The target was a bacterial phospholipase/carboxylesterase/thioesterase domain-containing protein.

Target sequence: MSKIVNGASLQPRSGNAPKKIVLLLHGFGSSGTDMISLAPQWQEALPDTLFLAPHAPQRCSMMGAGYQWWGLSGFAPSALAAGAASAAPAIDAFIDRKLAQYELTEADLALVGFSQGTMMALHVGLRRPRAVAAIVGYSGMLAGTLGLAHDASPKPPVLLVHGTADPVVPIAALHMSESDLKRLGVDVTTHVSYGVGHSVDPVGLRLGRDFIAEAFARLS

Starting nanobody, numbered sequentially along its chain: QVQLVETGGGLVQPGGSLKLSCAASGSISNLFSMGWYRQAPGKQRELVATMYSDGSIYSEDSVKGRFTISRDNAKNTVYLQMNSLKPEDTAVYYCNAVIKRRRFVDYWGQGTQVTVSS

Folding the sequences together gives this model.
């Protein structure tokens, strides 16, 4: 069983014990060290927040020096669902440990993903025993809906941001994910970044920051 | 480096057909996807169809049923069969390949013009 053992973090700017956690889930072949670079840009708006960017438990390649949640080879629906399900227990255990360590609940937690990490943020966040404060997904998609139901599943607010020129995850994946989330009764907001590839543009980064800050303020 | 060479573009009447071909060469181990994008004058480049290494396909809705993507893995070549062509299909068609390295790296061909006109 794979475990999350390493990663990067950024302590609350306030110097106080964390009142909120943002969990940052990196993409295929990347790392928590890469993903944590988003956090300094968000700290001014989120001064009591602990930012956590774990490395995924699988190594991507000896030559690549990166990490992966599972071996991503395309977007066949059954393969995405199986991959996300296989990786979820490690993330769930990590969340449980961190919430317990800081005496926080899902209402104090936001999930942020990029690419494969968005698949994990959506998979895990929609299946927590209580709703997380928010999910922000960059350049990714929903990896199946097995076990989710309109009447029974937690319904955190979701922001999805996607570039129209993304050659890795086609923009159609955003629209399919939005449709599925709406069918499940999830409050989903989308932002289409015109001309942007497989990346996060400055507007998309700001929208994610503001979405989380608003969600934490509403639940306080 | 990866090189992508498109062929098969041209001028065709509405309702006609064309078959585009794109051959990939160079450092192509760990190929994640190959596909076709198009760019009409004054518009952004948009996905037409792409095929991933697991065999899954994404296609734009406006071309479903008319365009078919296929691949010959032995030749590292992707094809786009375009049937029932319409004037709105007029664009430069670009081949795209995505390779898995430390991160995803994408490569583009020079493009081939498709013109659908009477």
């Amino acid at each position: 069983m794979s475990k999350i053992v390493n990663g990067a973090s950024l302590q609350p700017r306030s110097g106080n014990a964390p009142k909120k956690i943002v969990l940052l889930l990196h993409g295929f072949g990347s790392s928590g060290t890469d993903m944590i670079s988003l956090a300094p840009q968000w700290q001014e708006a989120l001064p009591d927040t602990l930012f956590l960017a774990p490395h995924a438990p699988q190594r991507c390649s000896m030559m690549g020096a990166g990490y992966q949640w599972w071996g991503l080879s395309g977007f066949a629906p059954s393969a995405l669902a199986a991959g996300a399900a296989s990786a979820a227990p490690a993330i769930d255990a990590f969340i449980d440990r961190k919430l317990a360590q800081y005496e926080l609940t899902e209402a104090d937690l936001a999930l942020v993903g990029f690419s494969q990490g968005t698949m994990m943020a959506l998979h895990v966040g929609l299946r927590r025993p209580r709703a997380v404060a928010a999910i922000v997904g960059y350049s990714g998609m929903l990896a199946g809906t097995l076990g989710l139901a309109h009447d029974a599943s937690p319904k955190p607010p979701v922001l999805l941001v996607h570039g129209t020129a993304d050659p890795v995850v086609p923009i159609a994946a955003l629209h399919m994910s939005e449709s599925d989330l709406k069918r499940l009764g999830v409050d989903v907001t989308t932002h289409v970044s015109y001309g942007v590839g497989h990346s996060v543009d400055p507007v998309g980064l700001r929208l994610g920051r503001d979405f989380i800050a608003e969600a934490f303020a509403r639940l306080s | 480096q990866v090189q992508l060479v498109e062929t098969g573009g041209g001028l065709v009447q509405p309702g006609g057909s064309l078959k585009l071909s794109c051959a990939a060469s160079g450092s192509i181990s760990n190929l994640f996807s190959m596909g076709w994008y198009r760019q009409a004058p004054g518009k952004q480049r948009e996905l037409v169809a792409t095929m991933y290494s697991d065999g899954s396909i994404y296609s734009e809705d406006s071309v479903k049923g008319r365009f078919t993507i296929s691949r010959d893995n032995a030749k590292n070549t992707v094809y786009l069969q375009m049937n029932s062509l319409k004037p709105e299909d007029t664009a430069v068609y670009y081949c795209n390949a995505v390779i898995k390295r430390r991160r995803f790296v994408d490569y583009w061909g020079q493009g081939t013009q498709v013109t659908v006109s009477s």

All the structures and binding effects that follow came from computation, and none was measured.

## Round 1: Position 52

We began with glycine in place of Tyr52, in the binder's CDR2. This was predicted to diminish binding greatly. The tyrosine had rested against the target's Gly74, Phe75 and Pro170 and hydrogen-bonded to the backbone of Val168. Glycine only grazed the target's Met176, and the nanobody settled into a different pose, suggesting that the ring had been an anchor. The starting design remained the current lead.

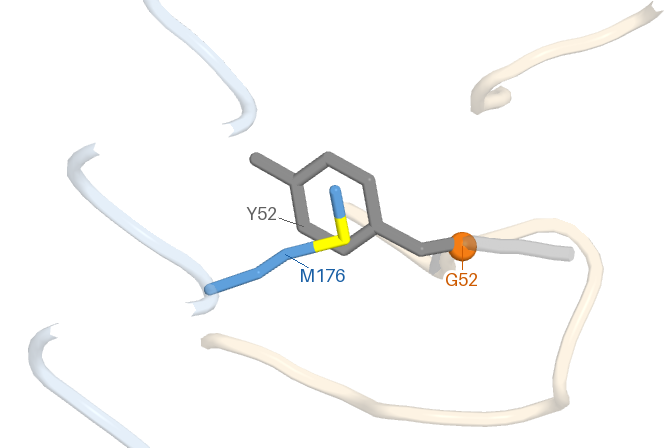
Glycine in place of Tyr52 near the target's Met176, with the old binder laid onto the new pose (old side chain gray, new residue orange, target residues blue). These views use one predicted model apiece and draw its polar contacts as dashes; the discussion ignores those that don't recur across predictions.

## Round 2: Positions 56, 100 and 104

Next came aspartate in place of Ser56, histidine in place of Lys100 and leucine in place of Phe104. Predicted binding fell sharply. Ser56 had hydrogen-bonded to the target's backbone at Phe75 and Ala76, while Lys100 and Phe104, in CDR3, had both leaned on the target's Phe28. The variant could not be placed reliably, so we set it aside without knowing which change was responsible.

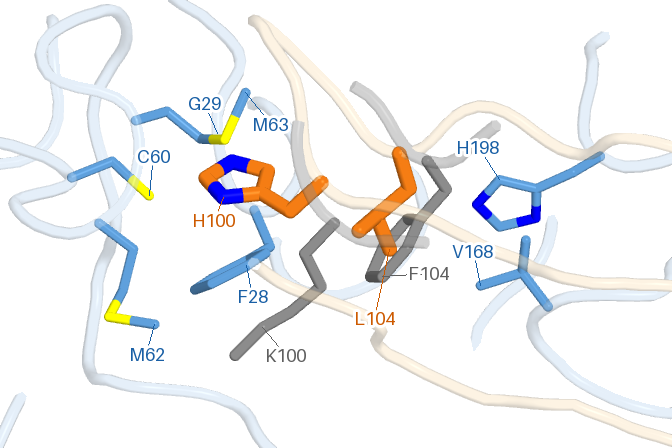
Histidine in place of Lys100 and leucine in place of Phe104, with target residues including Phe28, Met63 and Val168.

## Round 3: Positions 32, 33 and 54

Tyrosine in place of Phe32, threonine in place of Ser33 and glutamine in place of Asp54 were together predicted to diminish binding severely. The binder's Phe32 had lain along the target loop from Leu72 to Phe75, and Asp54 had hydrogen-bonded to that loop's backbone. No dependable pose emerged. Disturbing the hold on this loop was a plausible cause, and the current lead stood.

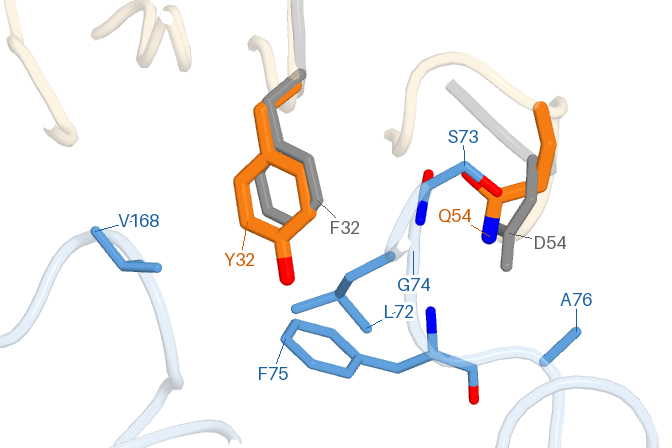
Tyrosine in place of Phe32 and glutamine in place of Asp54, laid onto the earlier pose beside target residues Leu72 to Ala76.

## Round 4: Position 54

We then looked at serine in place of Asp54 alone. The predicted loss of binding was large, and the pose uncertain. Aspartate had formed hydrogen bonds with the target's backbone at Ser73, Phe75 and Ala76. A carboxylate can accept bonds from several backbone NH groups at once, which a shorter, neutral serine probably could not reproduce. Aspartate stayed.

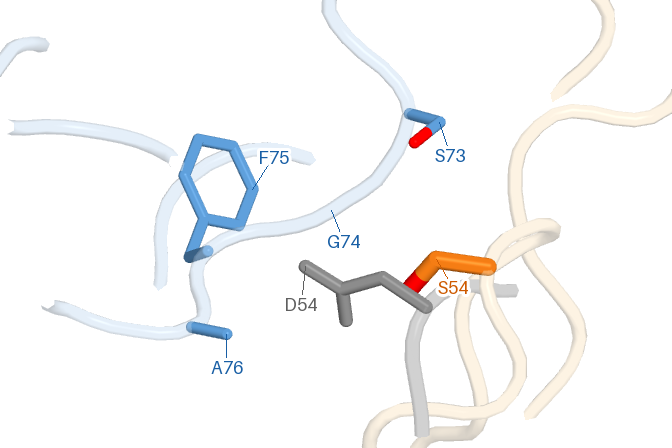
Serine in place of Asp54, beside the target's Ser73, Gly74, Phe75 and Ala76.

## Round 5: Position 32

With lysine in place of Phe32, in CDR1, predicted binding dropped steeply. The nanobody shifted pose, and the lysine met the target's Leu207 and formed a salt bridge with Glu214, leaving the Leu72 to Phe75 loop behind. That uncharged loop seemed to suit a flat, nonpolar ring better than a flexible, charged chain. We dropped the change.

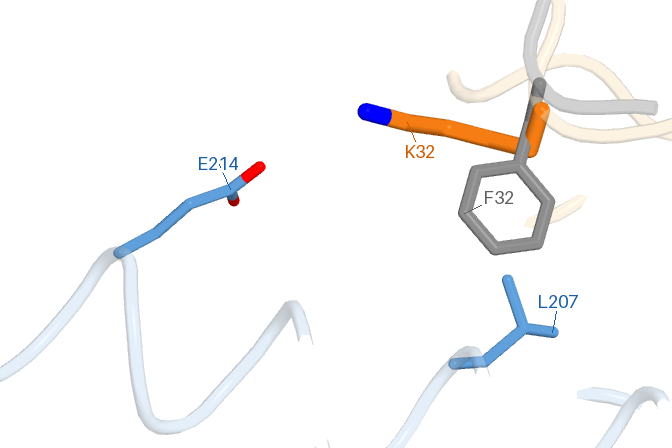
Lysine in place of Phe32 near the target's Leu207 and Glu214, with the old binder laid onto the new pose.

## Round 6: Positions 52, 54 and 96

This round combined glycine in place of Tyr52, histidine in place of Asp54 and aspartate in place of Asn96. The combination was predicted to diminish binding heavily, and its placement was unreliable. Asn96 had only brushed the target's Pro167, but the other changes removed the ring and carboxylate beside the target's Phe75. Given round 1, the glycine alone might have been enough. None was kept.

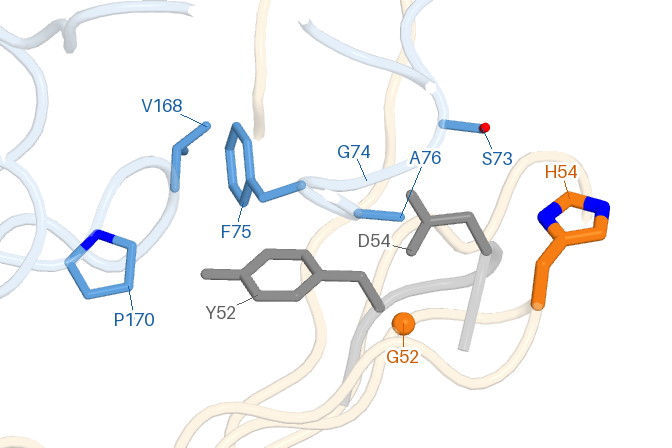
Histidine in place of Asp54 and glycine in place of Tyr52, laid onto the earlier pose near the target's Phe75, Val168 and Pro170.

## Round 7: Position 102

Glycine in place of Arg102, in CDR3, was predicted to boost binding greatly. The arginine had only skimmed the target's Phe28, Gly29, Ser30 and Met63, and glycine stayed in faint contact with Phe28 and Gly29. These contacts did not explain the gain. Perhaps glycine let the binder's loop bend more comfortably, or removed bulk that contributed little. This design became the current lead.

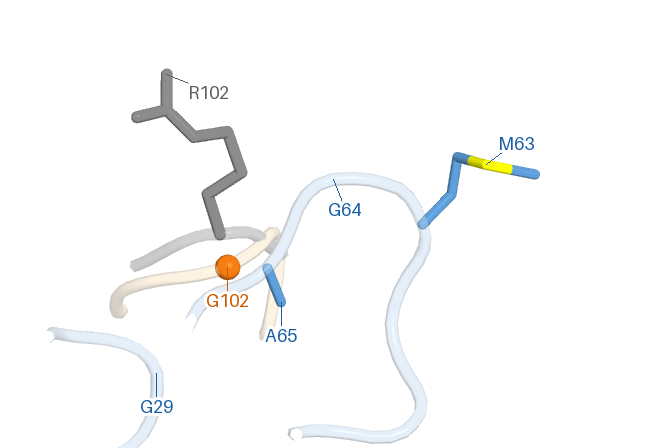
Glycine in place of Arg102, near the target's Gly29, Met63, Gly64 and Ala65.

## Round 8: Positions 32, 52 and 100

Now came tryptophan in place of Phe32, phenylalanine in place of Tyr52 and methionine in place of Lys100. Together they were predicted to boost binding.

Trp32 still covered the target's Leu72 to Phe75 and also reached Val168, hydrogen-bonding to its backbone. Phe52 gave up tyrosine's bond to that same residue but lay against Gly74, Phe75 and Pro170. Met100 traded lysine's contacts with the target's Phe28 and Leu72 for a nonpolar one with Met63, where the binder's Gly102 also gained a backbone hydrogen bond. The binder's Arg103 lost its salt bridge to the target's Asp34, but broader nonpolar contact may have compensated. All three changes entered the current lead, their separate contributions unknown.

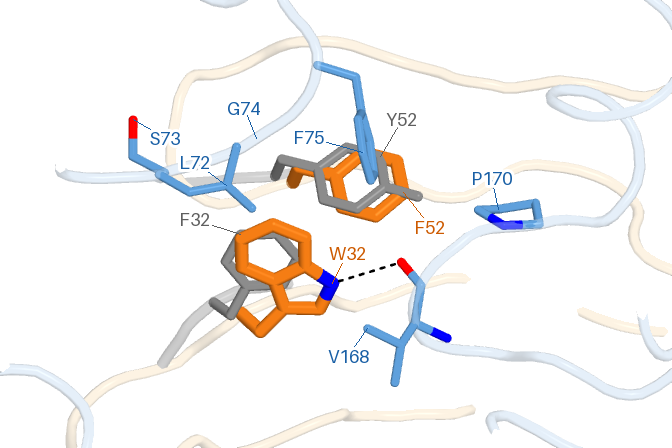
Tryptophan in place of Phe32 and phenylalanine in place of Tyr52, with the target's Leu72 to Phe75, Val168 and Pro170.

## Round 9: Position 54

For histidine in place of Asp54, the prediction was greatly diminished binding. Histidine still touched the target's Gly74 and Phe75, but aspartate's hydrogen bonds to the loop were gone, and the binder's Trp32 no longer lay against the target's Val168. As with serine, the result suggested that this site depended on well-positioned hydrogen-bond acceptors. We retained aspartate.

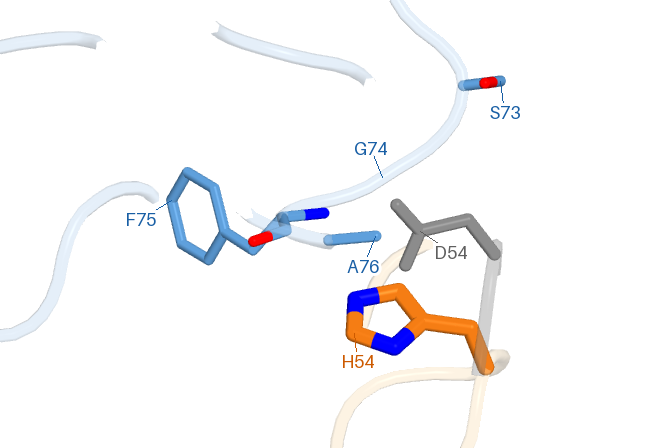
Histidine in place of Asp54, beside target residues Ser73 to Ala76.

## Round 10: Positions 52, 56 and 58

Three CDR2 changes followed: tryptophan in place of Phe52, aspartate in place of Ser56 and phenylalanine in place of Tyr58. Predicted binding suffered badly. Trp52 found no new partners, and Asp56 held the target's Ala76 but lost Phe75. Where Tyr58 had spanned the target's Phe75, Pro170, Ala173 and Met176, Phe58 met only Ala172. The thinner coverage of Phe75 and Pro170 may have mattered, and the current lead was unchanged.

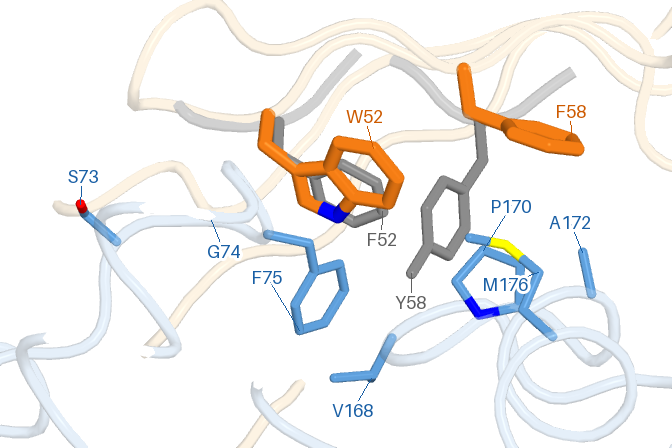
Tryptophan in place of Phe52 and phenylalanine in place of Tyr58, with target residues including Phe75, Pro170, Ala172 and Met176.

## Round 11: Positions 53, 57 and 99

Tryptophan in place of Ser53, threonine in place of Ile57 and valine in place of Ile99 brought a predicted boost in binding. Ser53 had hydrogen-bonded to the target's Ser73 backbone, whereas the broad tryptophan ring spread across Met62, Leu72 and Gly74. The binder's Trp32 also gained contact with the target's Phe28. Positions 57 and 99 made no lasting target contact before or after, so Trp53 was the likeliest contributor, though it was never tested alone. The current lead took on all three.

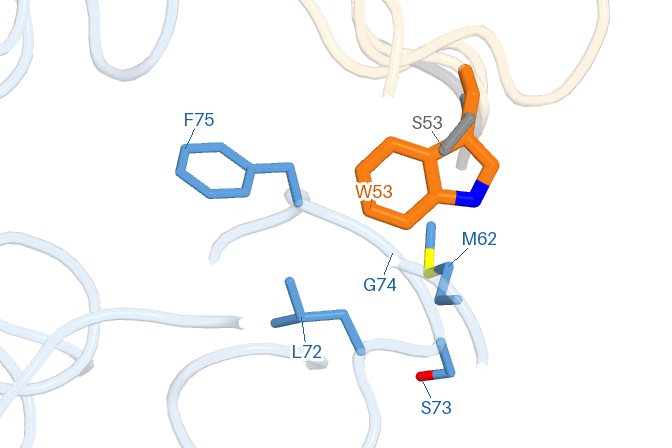
Tryptophan in place of Ser53, with the target's Met62 and Leu72 to Phe75.

## Round 12: Positions 50, 52 and 98

We moved to methionine in place of Thr50, methionine in place of Phe52 and phenylalanine in place of Val98. These were predicted to diminish binding drastically. Thr50 and Phe52 had sat against the target's Pro170, and Val98 against Pro167. With no trustworthy pose, crowding by the larger side chains at 50 and 98, or loss of the ring at 52, remained guesses. Nothing carried forward.

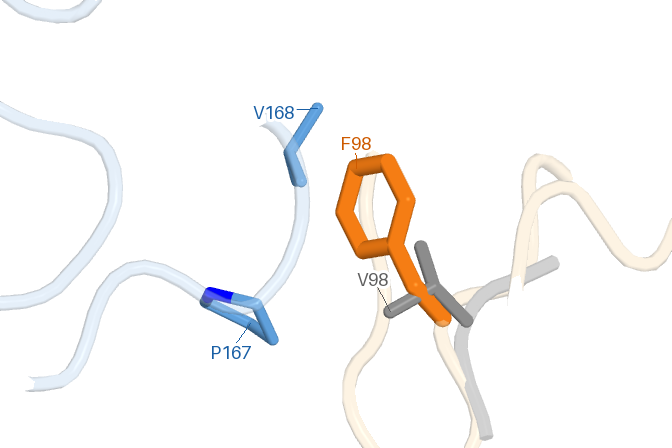
Phenylalanine in place of Val98, laid onto the earlier pose beside the target's Pro167 and Val168.

## Round 13: Positions 52, 96 and 103

With tryptophan in place of Phe52, leucine in place of Asn96 and tyrosine in place of Arg103, binding was predicted to be much weaker. Trp52 kept the target's Phe75 and Pro170, Leu96 fitted closer to Pro167, and position 103 still just grazed Met63. Elsewhere, the binder's Trp32, Tyr37 and Thr50 lost contacts with the target's Phe28, Asp166 and Pro170, respectively. Added bulk may have nudged the interface out of alignment. The current lead held.

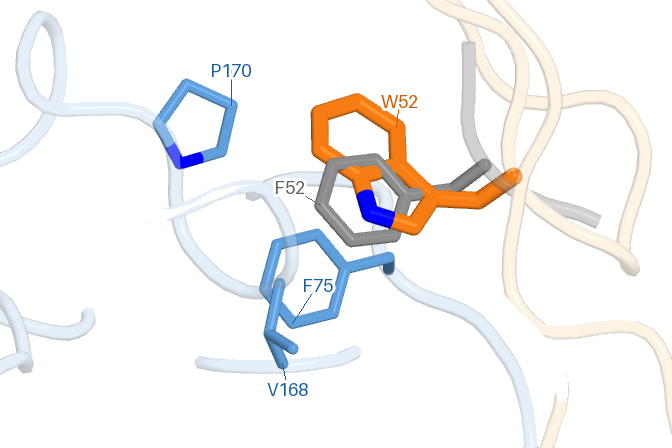
Tryptophan in place of Phe52, with the target's Phe75, Val168 and Pro170.

## Round 14: Positions 52, 58 and 101

Tyrosine in place of Phe52, serine in place of Tyr58 and leucine in place of Arg101 were jointly predicted to diminish binding. Tyr58 had hydrogen-bonded to the target's Phe75 backbone and covered Phe75, Met141, Pro170 and Met176, but serine made no stable contact. Tyr52 lost the target's Pro170, while position 101 remained peripheral. Uncovering this nonpolar patch was a likely cost, and the variant was left behind.

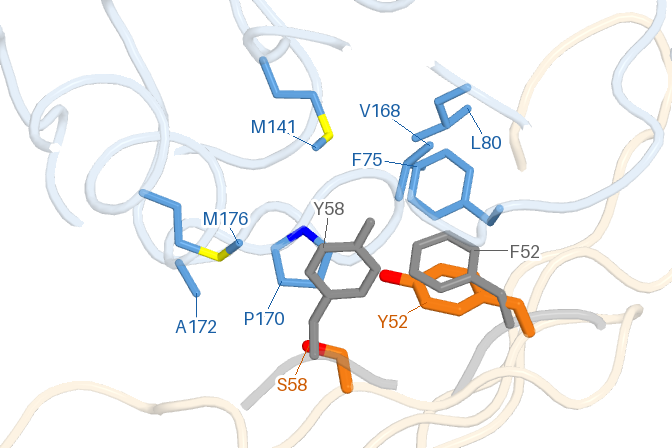
Serine in place of Tyr58 and tyrosine in place of Phe52, with target residues including Phe75, Met141, Pro170 and Met176.

## Round 15: Positions 30, 33 and 52

Then came serine in place of Asn30, glutamate in place of Ser33 and leucine in place of Phe52. Predicted binding declined steeply, and no convincing pose was found. Asn30 had hardly met the target, but Ser33 had hydrogen-bonded to the target's Pro167 backbone. A longer, charged glutamate might have fitted poorly there, and leucine lacked the flat face that had met the target's Phe75 and Pro170. We kept the current lead.

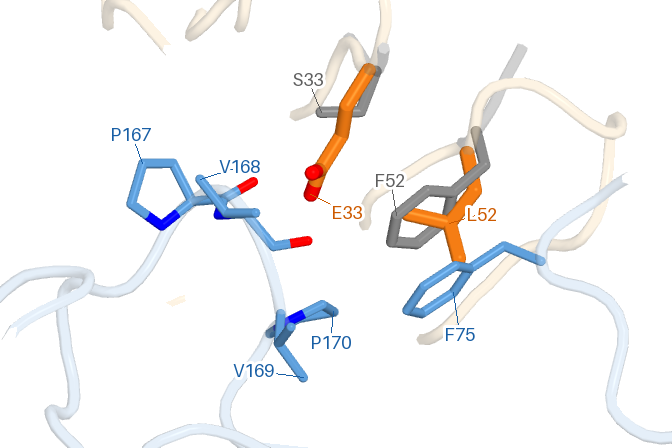
Glutamate in place of Ser33 and leucine in place of Phe52, laid onto the earlier pose near the target's Phe75 and Pro167 to Pro170.

## Round 16: Positions 56, 102 and 104

Threonine in place of Ser56, asparagine in place of Gly102 and valine in place of Phe104 were predicted to diminish binding strongly. Thr56 preserved the hydrogen bond to the target's Ala76. However, Asn102 lost glycine's backbone bond to the target's Met63, and the smaller Val104 kept Val168 but no longer reached Met63. CDR3 appeared to have loosened its hold, and these changes were discarded.

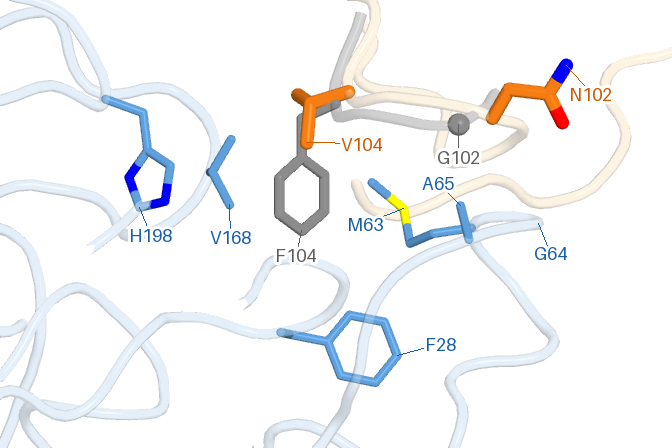
Valine in place of Phe104 and asparagine in place of Gly102, with target residues including Phe28, Met63 and Val168.

## What the predictions favored

The best design overall came from round 11 and carried Trp32, Phe52, Trp53, Thr57, Val99, Met100 and Gly102. It was predicted to bind far better than the start, with a confidently modelled interface.

Its sequence: QVQLVETGGGLVQPGGSLKLSCAASGSISNLWSMGWYRQAPGKQRELVATMFWDGSTYSEDSVKGRFTISRDNAKNTVYLQMNSLKPEDTAVYYCNAVVMRGRFVDYWGQGTQVTVSS

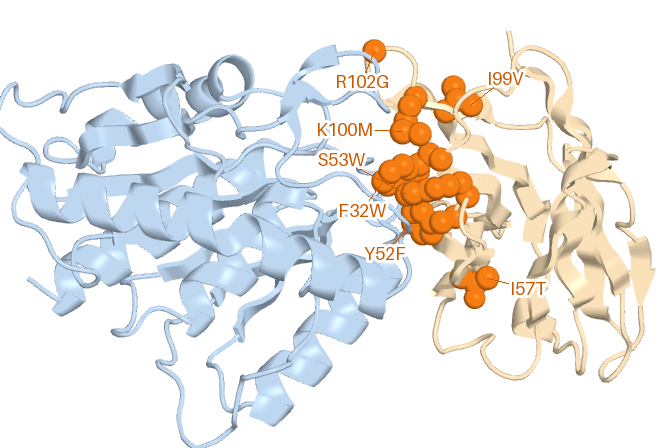
The whole final complex, with the target pale blue, the binder pale orange and side chains that differ from the start as orange spheres.

The predictions favored aromatic rings over the target's nonpolar loops. The binder's Trp32 linked the target's Phe28, Leu72, Phe75 and Val168, Phe52 and Tyr58 covered Phe75 and Pro170, and Trp53 reached Met62 and Leu72. Among these rings, the binder's Asp54, supported by Ser56, hydrogen-bonded to the target's backbone at Phe75 and Ala76. In CDR3, the favored arrangement was glycine at 102 with nonpolar Met100 and Phe104, all meeting the target's Met63. The binder's compact Ser33, Thr50 and Val98 fitted beside the target's Pro167 and Pro170.

The clearest things to avoid, each predicted to be costly alone, were lysine at binder position 32, glycine at 52, serine or histidine at 54, and arginine at 102. With less certainty, because the changes came in groups, the predictions also argued against tryptophan or nonaromatic residues at 52, replacing Tyr58, shrinking Phe104, and enlarging the small residues beside the target's prolines.